# Fitting a helical minibinder to a DUF302 domain

A surface rich in threonine and lysine poses an awkward chemical problem. Threonine carries a methyl group beside a hydroxyl, and lysine holds its charge at the end of a long hydrocarbon stem, so either can take a polar or a nonpolar partner. This site on a bacterial DUF302 domain-containing protein presented that choice repeatedly to a 91-residue minibinder. All structures and outcomes described here were computed, and none was confirmed by experiment.

Target sequence: MKALNSIFGLAILFVISNANAADGVISVKSPLSAKATMDKFEQLAKSKDLTIFARIDHAAGAKKVNKELNPTEVLIFGNPKGGTPLMQCAQTIGIDLPLKALVWKDAQSQVWLSYNDPVYIATRHNAANCPAAKKISKVLHTLVTTTVTQ

Starting binder sequence: STLDYIAKSVDKHDSFIKEQFKIYIELFKKMKKILEEDDDDIDEKLLNKVAKKLLNQGLDYIDEFDEDDPDYEELDDAHDDVLDLVSKRNQ

Modelled complex:
């Protein structure tokens, strides 16, 4: 019966999707160390003519206030070529730019590379059909996938 | 005439670009088949090296094309297919 199989399938999908728990945050597993993952992603982003605005080590920040945080680092990057078409769909998207990638080590020592899905960003600004969001989503998905592919 | 020469040279360049585009569509389709077959004897390092190069180079071609060209849609779809398979394989 389709209804019973659908119910069991949905329950399994919820268990499997732990890495995608936050809305609009896409995560891929990395076999590299946290440092190597971000170093490689940064190199690849630069090779695609993306400007690196900041690299922020949150674990170092936590240490300064005597708190423990597993490796957690954000890269802030972009360029007007990608950002302008997004903001032409909805100017308020500018509050979510530049783009960001996060490398973090979870409690099981798995390293993740995560980013905000531009399609989600555009949707939250009432621009769900923004063509630039789909294009940039494909670029980010390609960059993170090739970063973690050995 | 000089103008005729220039016009022919532009047409030759366009034809060459369209052929390279068709080659990439074929390469993506071949890579998709290799990834779907999941051959235990495949050289994983070579597979990954080639897949990364193909995906990254494909972004450059997709970025340069007119989105209204039907070959754009075919290349974009072929790129997505390989990207999704490689991403799934990494999980």
């Amino acid at each position: 019966m389709k209804a019973l199989n659908s119910i069991f399938g949905l329950a399994i999908l919820f268990v499997i999707s732990n890495a995608n728990a936050a809305d609009g945050v896409i995560s891929v597993k990395s076999p590299l160390s946290a440092k190597a993952t971000m170093d490689k992603f940064e190199q690849l982003a630069k090779s695609k003519d993306l400007t690196i605005f900041a690299r922020i080590d949150h674990a170092a920040g936590a240490k300064k206030v005597n708190k423990e945080l597993n490796p957690t680092e954000v890269l802030i990057f972009g360029n007007p070529k990608g950002g302008t078409p997004l903001m032409q769909c909805a100017q308020t998207i500018g509050i979510d730019l530049p783009l960001k990638a996060l490398v973090w080590k979870d409690a099981q020592s798995q390293v993740w590379l995560s980013y905000n899905d531009p399609v989600y960003i555009a949707t939250r600004h009432n621009a769900a059909n923004c063509p630039a969001a789909k294009k940039i989503s494909k670029v980010l998905h390609t960059l993170v996938t090739t970063t973690v592919t050995q | 005439s000089t103008l005729d020469y220039i016009a022919k040279s532009v047409d030759k360049h366009d034809s060459f670009i369209k052929e390279q585009f068709k080659i990439y569509i074929e390469l993506f389709k071949k890579m998709k088949k290799i990834l779907e077959e999941d051959d235990d004897d495949i050289d994983e390092k070579l597979l990954n090296k080639v897949a990364k190069k193909l995906l990254n180079q494909g972004l450059d071609y997709i970025d340069e094309f007119d989105e209204d060209d039907p070959d754009y849609e075919e290349l974009d779809d072929a790129h997505d297919d390989v990207l999704d398979l490689v991403s799934k394989r990494n999980q």

In the starting model, the binder's third and fourth helices lay against a target helix bearing Lys135, Lys138, Val139, His141, Thr142, Thr145 and Thr146, and reached Thr149 and Gln150 just beyond it. The target's Lys48 and Lys81 met acidic binder side chains. Each trial made one edit to the baseline, meaning the best design up to that point.

## 1. Leu55Thr

Leu55, on the binder's third helix, rested against the target's Thr146. The predicted outcome of Leu55Thr was a large loss of binding, and the leucine stayed.

The threonine only grazed target Thr142 and Thr146. Nearby, binder His79 lost its packing against Thr142, although binder Leu59 picked up target Lys138. The shorter, more polar side chain probably could not fill the space that leucine had occupied between the helices.

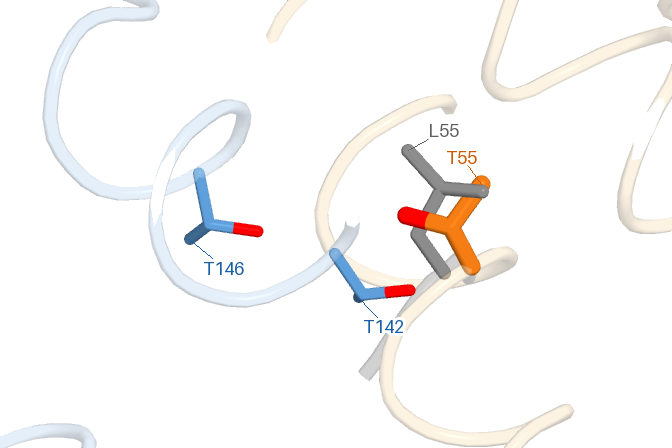
Leu55Thr, with the old side chain in gray, the new one in orange, and target Thr142 and Thr146 in blue. These views use one predicted model apiece and draw its polar contacts as dashes; the discussion ignores those that don't recur across predictions.

## 2. Asp80Asn

On the binder's fourth helix, Asp80 formed a salt bridge with target Lys138. Compared with the baseline, Asp80Asn was predicted to preserve affinity, and it was not carried forward.

Asparagine held the same lysine through a hydrogen bond, while the separate salt bridge from binder Asp63 to target Lys81 disappeared. A neutral partner may have sufficed because binder Asp76 still offered Lys138 a negative charge.

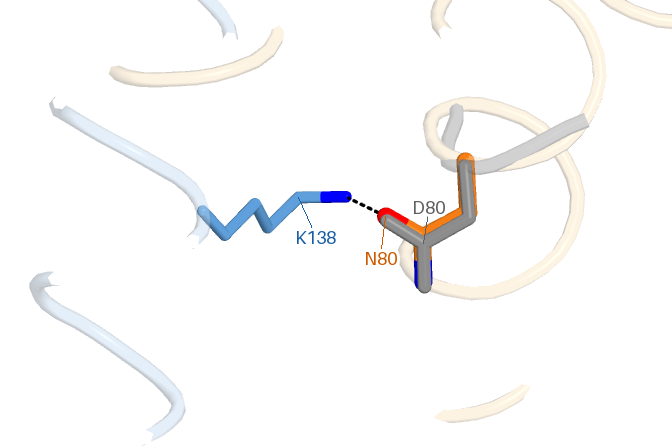
Asp80Asn beside the target's Lys138.

## 3. Asn56Leu

Binder Asn56, on the third helix, touched target Thr146 and shared a backbone hydrogen bond with target Lys48. In the prediction, Asn56Leu left the binder holding the target more tightly, and this variant became the baseline.

Leucine kept those interactions and also lay against Lys48. A backbone hydrogen bond can survive a change of side chain, so the edit likely gave up little while adding nonpolar contact with the lysine's stem.

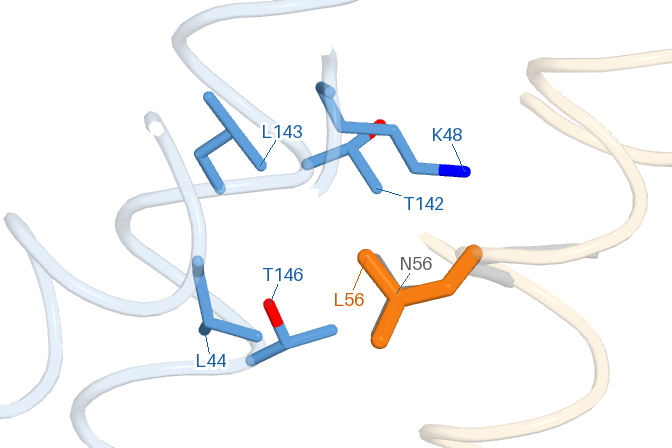
Asn56Leu among target Leu44, Lys48, Thr142, Leu143 and Thr146.

## 4. Asp84Thr

Asp84, on the binder's fourth helix, made only glancing contact with target His141. For predicted binding, Asp84Thr was neutral, and the baseline kept its aspartate.

The threonine had no consistent partner on the target. Losing both the charge and the marginal contact at no evident cost suggested that this position contributed little.

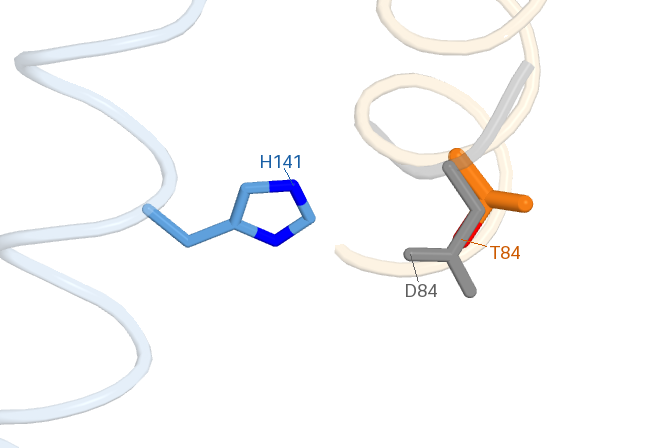
Asp84Thr with target His141.

## 5. Asn90His

Near the end of the same binder helix, Asn90 leaned on target Val148 and hydrogen-bonded to Thr149. Asn90His, at this edge of the binding region, had a neutral influence on modelled binding and was set aside.

Histidine preserved these contacts and added packing against Thr149. At so peripheral a position, the extra surface covered by the ring may have been too small to matter.

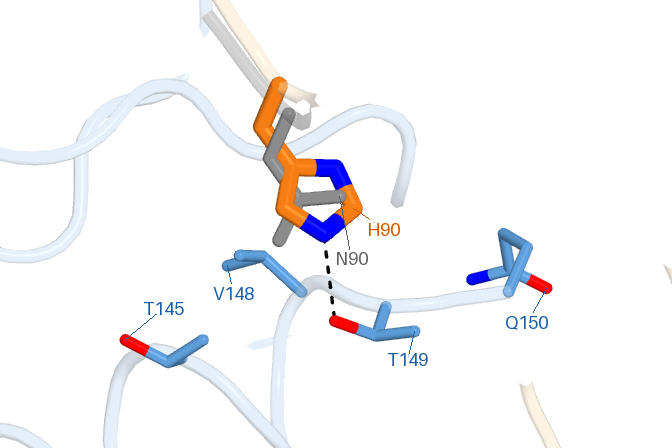
Asn90His near target Thr145, Val148, Thr149 and Gln150.

## 6. Leu83Ile

Leu83 projected from the binder's fourth helix onto target His141, Thr142 and Thr145. The Leu83Ile variant was expected to bind on par with the baseline, so leucine was retained.

Isoleucine sat against the same residues. It matches leucine in size and nonpolar character, and this patch apparently tolerated the difference in branching.

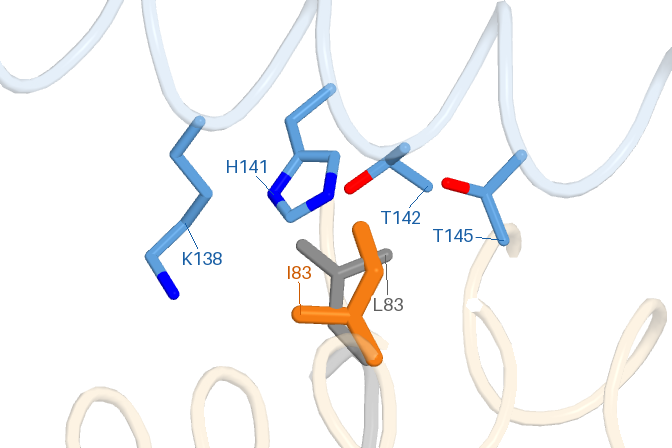
Leu83Ile with target Lys138, His141, Thr142 and Thr145.

## 7. Phe21Val

Phe21 belonged to the binder's second helix and had no lasting contact with the target. The computed outcome of Phe21Val was a gain in binding, and the edit joined Asn56Leu in the baseline.

Valine did not engage the target either, and the only change at the interface was that binder Glu67 stopped packing against target Lys135. The contacts did not explain the gain. A smaller side chain might have altered how the binder's helices settled together, but that was conjecture.

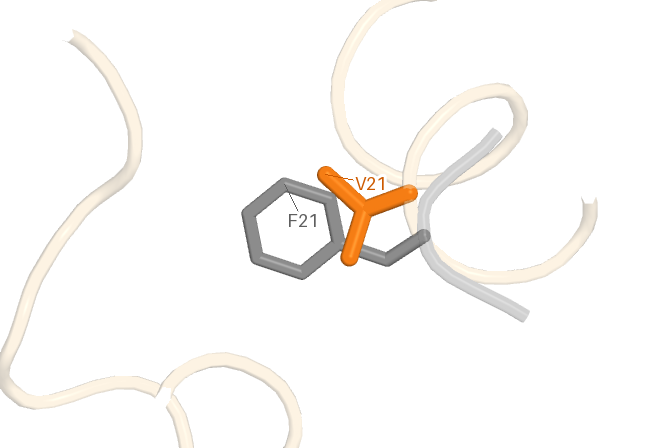
Phe21Val, with no target residue near enough to be drawn.

## 8. Phe65Leu

Phe65 lay in the loop after the binder's third helix, without a regular partner on the target. Relative to the baseline, Phe65Leu was predicted to leave affinity about the same, and it was not adopted.

Leucine likewise stayed off the target. If the aromatic ring had a role within the binder, another large nonpolar side chain seemed able to fill it.

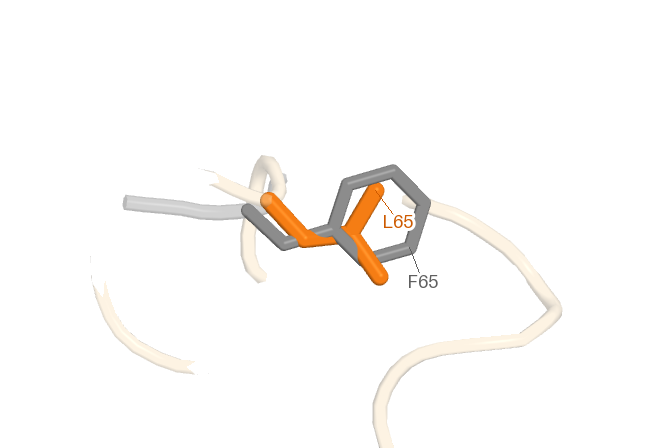
Phe65Leu, with no target residue in drawing range.

## 9. Leu59Thr

From the binder's third helix, Leu59 nestled against target Lys138, Val139 and Thr142. As modelled, Leu59Thr left the binder holding the target less tightly, and the baseline stood.

Threonine still touched Thr142 and gained a hydrogen bond to target Lys48, but it no longer reached Lys138 or Val139. Binder Leu56 lost its packing on Lys48, and the bridge from binder Asp63 to target Lys81 broke. New outlying contacts, from binder Glu67 to target Lys135 and binder Asn90 to target Val148, evidently did not compensate. The likeliest cost was the loss of nonpolar bulk in the middle of the interface, as at position 55.

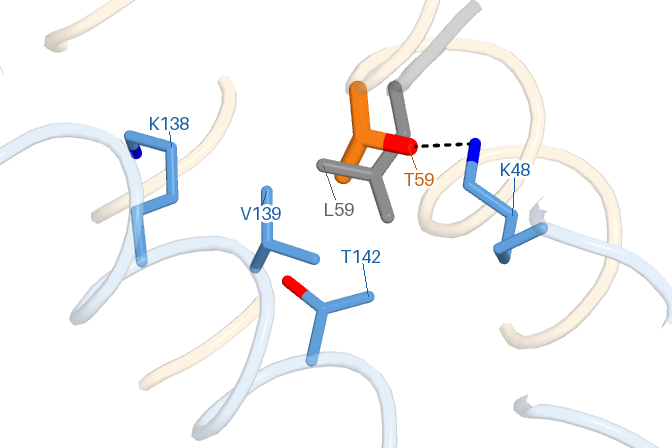
Leu59Thr among target Lys48, Lys138, Val139 and Thr142.

## 10. His79Tyr

His79, on the binder's fourth helix, hydrogen-bonded to target Lys138 and lay against both that lysine and Thr142. For computed binding, His79Tyr was detrimental, so histidine remained.

Tyrosine still rested on Lys138, but its hydrogen bond went to Thr142. Binder Asp76 lost its backbone hydrogen bond with Lys138, and the salt bridges from binder Asp63 and Glu67 to target Lys81 and Lys135 opened, while binder Asn90 gained contact with target Val148. Changes so widespread suggested that the longer ring had shifted the binder on the site.

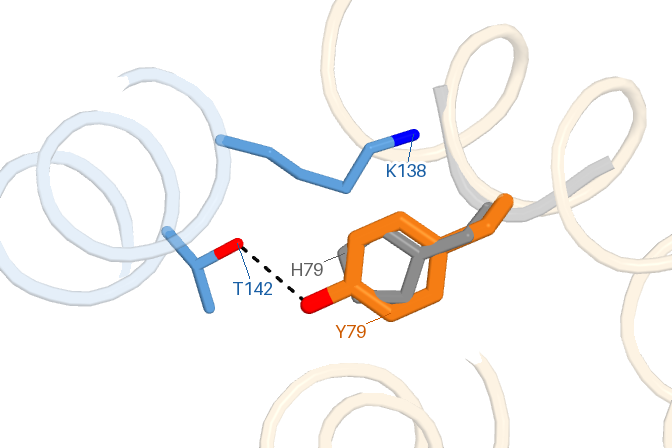
His79Tyr beside target Lys138 and Thr142.

## 11. Ser87Thr

Farther along the binder's fourth helix, Ser87 made a hydrogen bond to target His141. Within this part of the binding region, Ser87Thr had a neutral influence on predicted binding and was not kept.

Threonine bonded to target Thr145 as well as His141. An added hydrogen bond often just replaces one made with water, which could account for the lack of benefit.

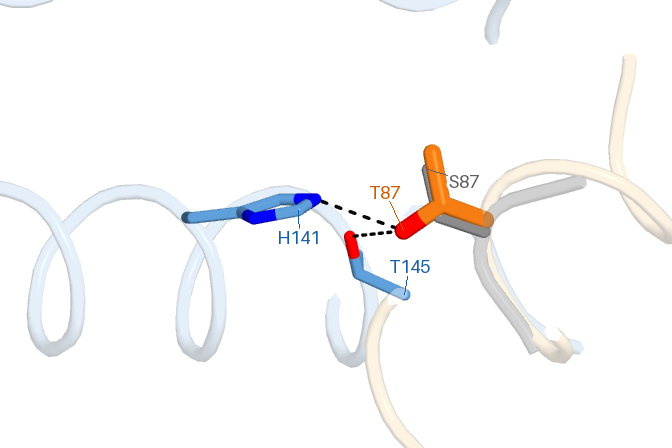
Ser87Thr with target His141 and Thr145.

## 12. Glu64Leu

Glu64, at the end of the binder's third helix, made no persistent contact with the target. The Glu64Leu variant was expected to bind about as well as the baseline, which stayed unchanged.

Leucine found no stable partner either, though binder Glu67 came to rest on target Pro131. Neither charge nor nonpolar surface appeared to count for much at position 64.

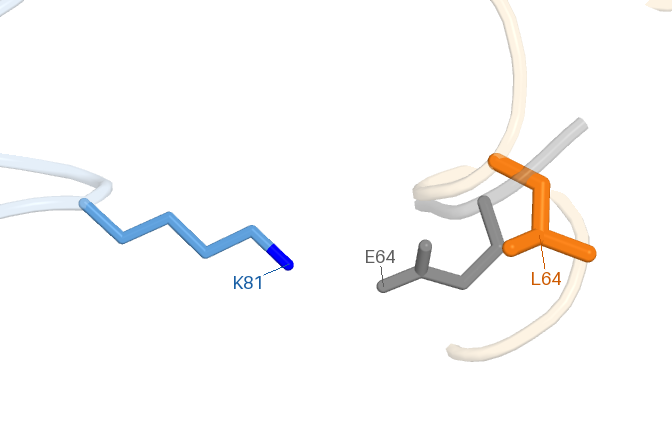
Glu64Leu with the target's Lys81.

## 13. Phe16Pro

Phe16 sat in a loop ahead of the binder's second helix and did not steadily touch the target. The predicted outcome of Phe16Pro was a gain in binding, and it entered the baseline alongside Phe21Val and Asn56Leu.

Proline also stayed clear of the target, and the contacts offered no explanation. Its ring restricts the backbone, so it may have favored a loop shape that suited the bound fold, although removing the phenylalanine could equally have been what mattered.

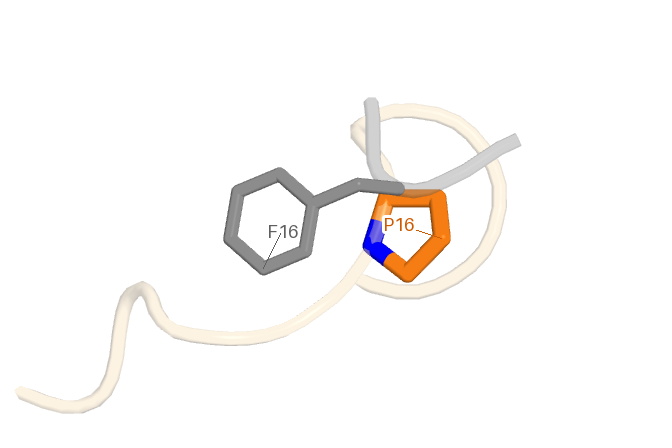
Phe16Pro, with no target residue close enough to show.

## 14. Asn48His

The binder's Asn48, on its third helix, lay against target Thr149 and Gln150. Compared with the baseline, Asn48His was predicted to maintain affinity, and asparagine was kept.

Histidine covered the same residues. Elsewhere, binder Leu59 gained packing with target Lys138, and binder Asn90 with Thr149. The end of the target chain seemed to accept either polar side chain without preference.

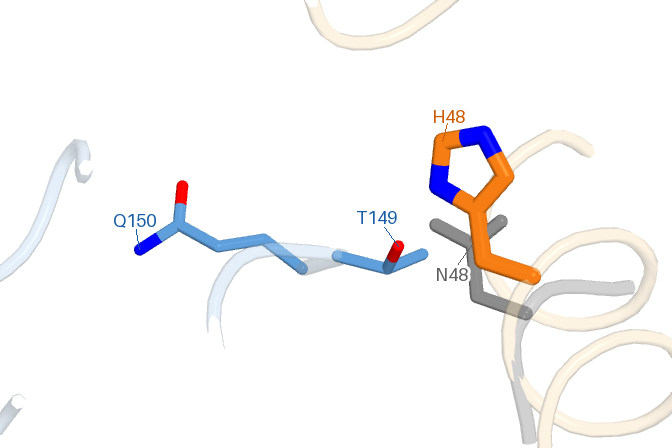
Asn48His beside target Thr149 and Gln150.

## 15. Leu83Gln

In the baseline, binder Leu83 still covered target His141, Thr142 and Thr145. By prediction, Leu83Gln left the binder less tightly attached, and the edit was dropped.

Glutamine touched the same residues and added hydrogen bonds to Thr142 and Thr145, while binder Leu59 gained contact with target Lys138. Burying an amide means stripping away its water, and the new bonds probably failed to repay that cost. Together with the tolerance of isoleucine, this pointed to a preference for a nonpolar side chain here.

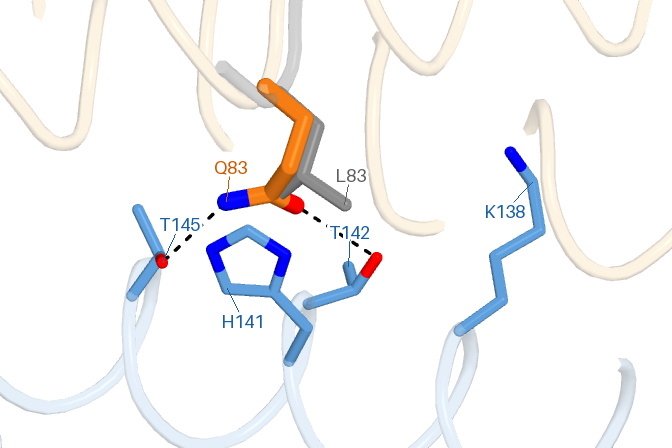
Leu83Gln among target Lys138, His141, Thr142 and Thr145.

## The best design

The best design combined Phe16Pro + Phe21Val + Asn56Leu. Its predicted binding was far better than that of the starting design, and its interface was modelled with confidence.

Final binder sequence: STLDYIAKSVDKHDSPIKEQVKIYIELFKKMKKILEEDDDDIDEKLLNKVAKKLLLQGLDYIDEFDEDDPDYEELDDAHDDVLDLVSKRNQ

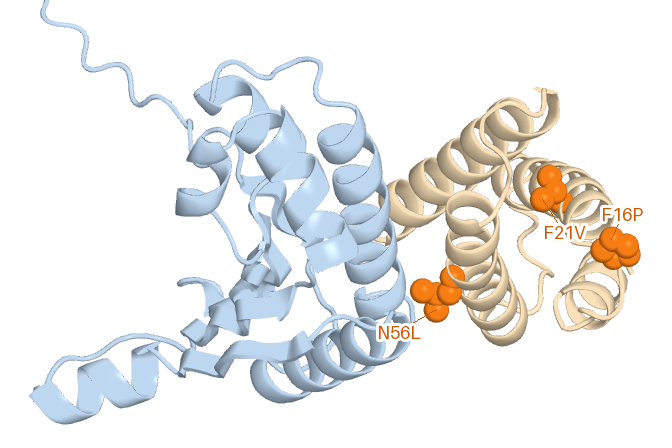
The whole final complex, with the target in pale blue, the binder in pale orange, and the side chains that differ from the start as orange spheres.

## What this target wants from a binder

The predictions favored a nonpolar center, even against so polar a surface. Binder leucines at 55, 56, 59 and 83 covered the target's Val139, His141, Thr142, Thr145 and Thr146 and lay against its Lys48, with isoleucine an acceptable alternative at 83. At binder position 79, histidine suited target Lys138 and Thr142 better than the longer tyrosine.

Around that center, the favored design kept binder Asp60, Asp63 and Glu67 opposite target Lys48, Lys81 and Lys135, and binder Asp76 and Asp80 opposite Lys138. Of these acids only Asp80 was edited, and its charge appeared dispensable. Binder positions 48, 64, 65, 84, 87 and 90 accepted the substitutions tried without benefit. Away from the interface, proline at 16 and valine at 21 were preferred to phenylalanine, for reasons the contacts did not reveal.

The choices to avoid, by these predictions, were a short polar side chain at 59 and above all at 55, a bulkier ring at 79, and trading the nonpolar side chain at 83 for one that offered extra hydrogen bonds.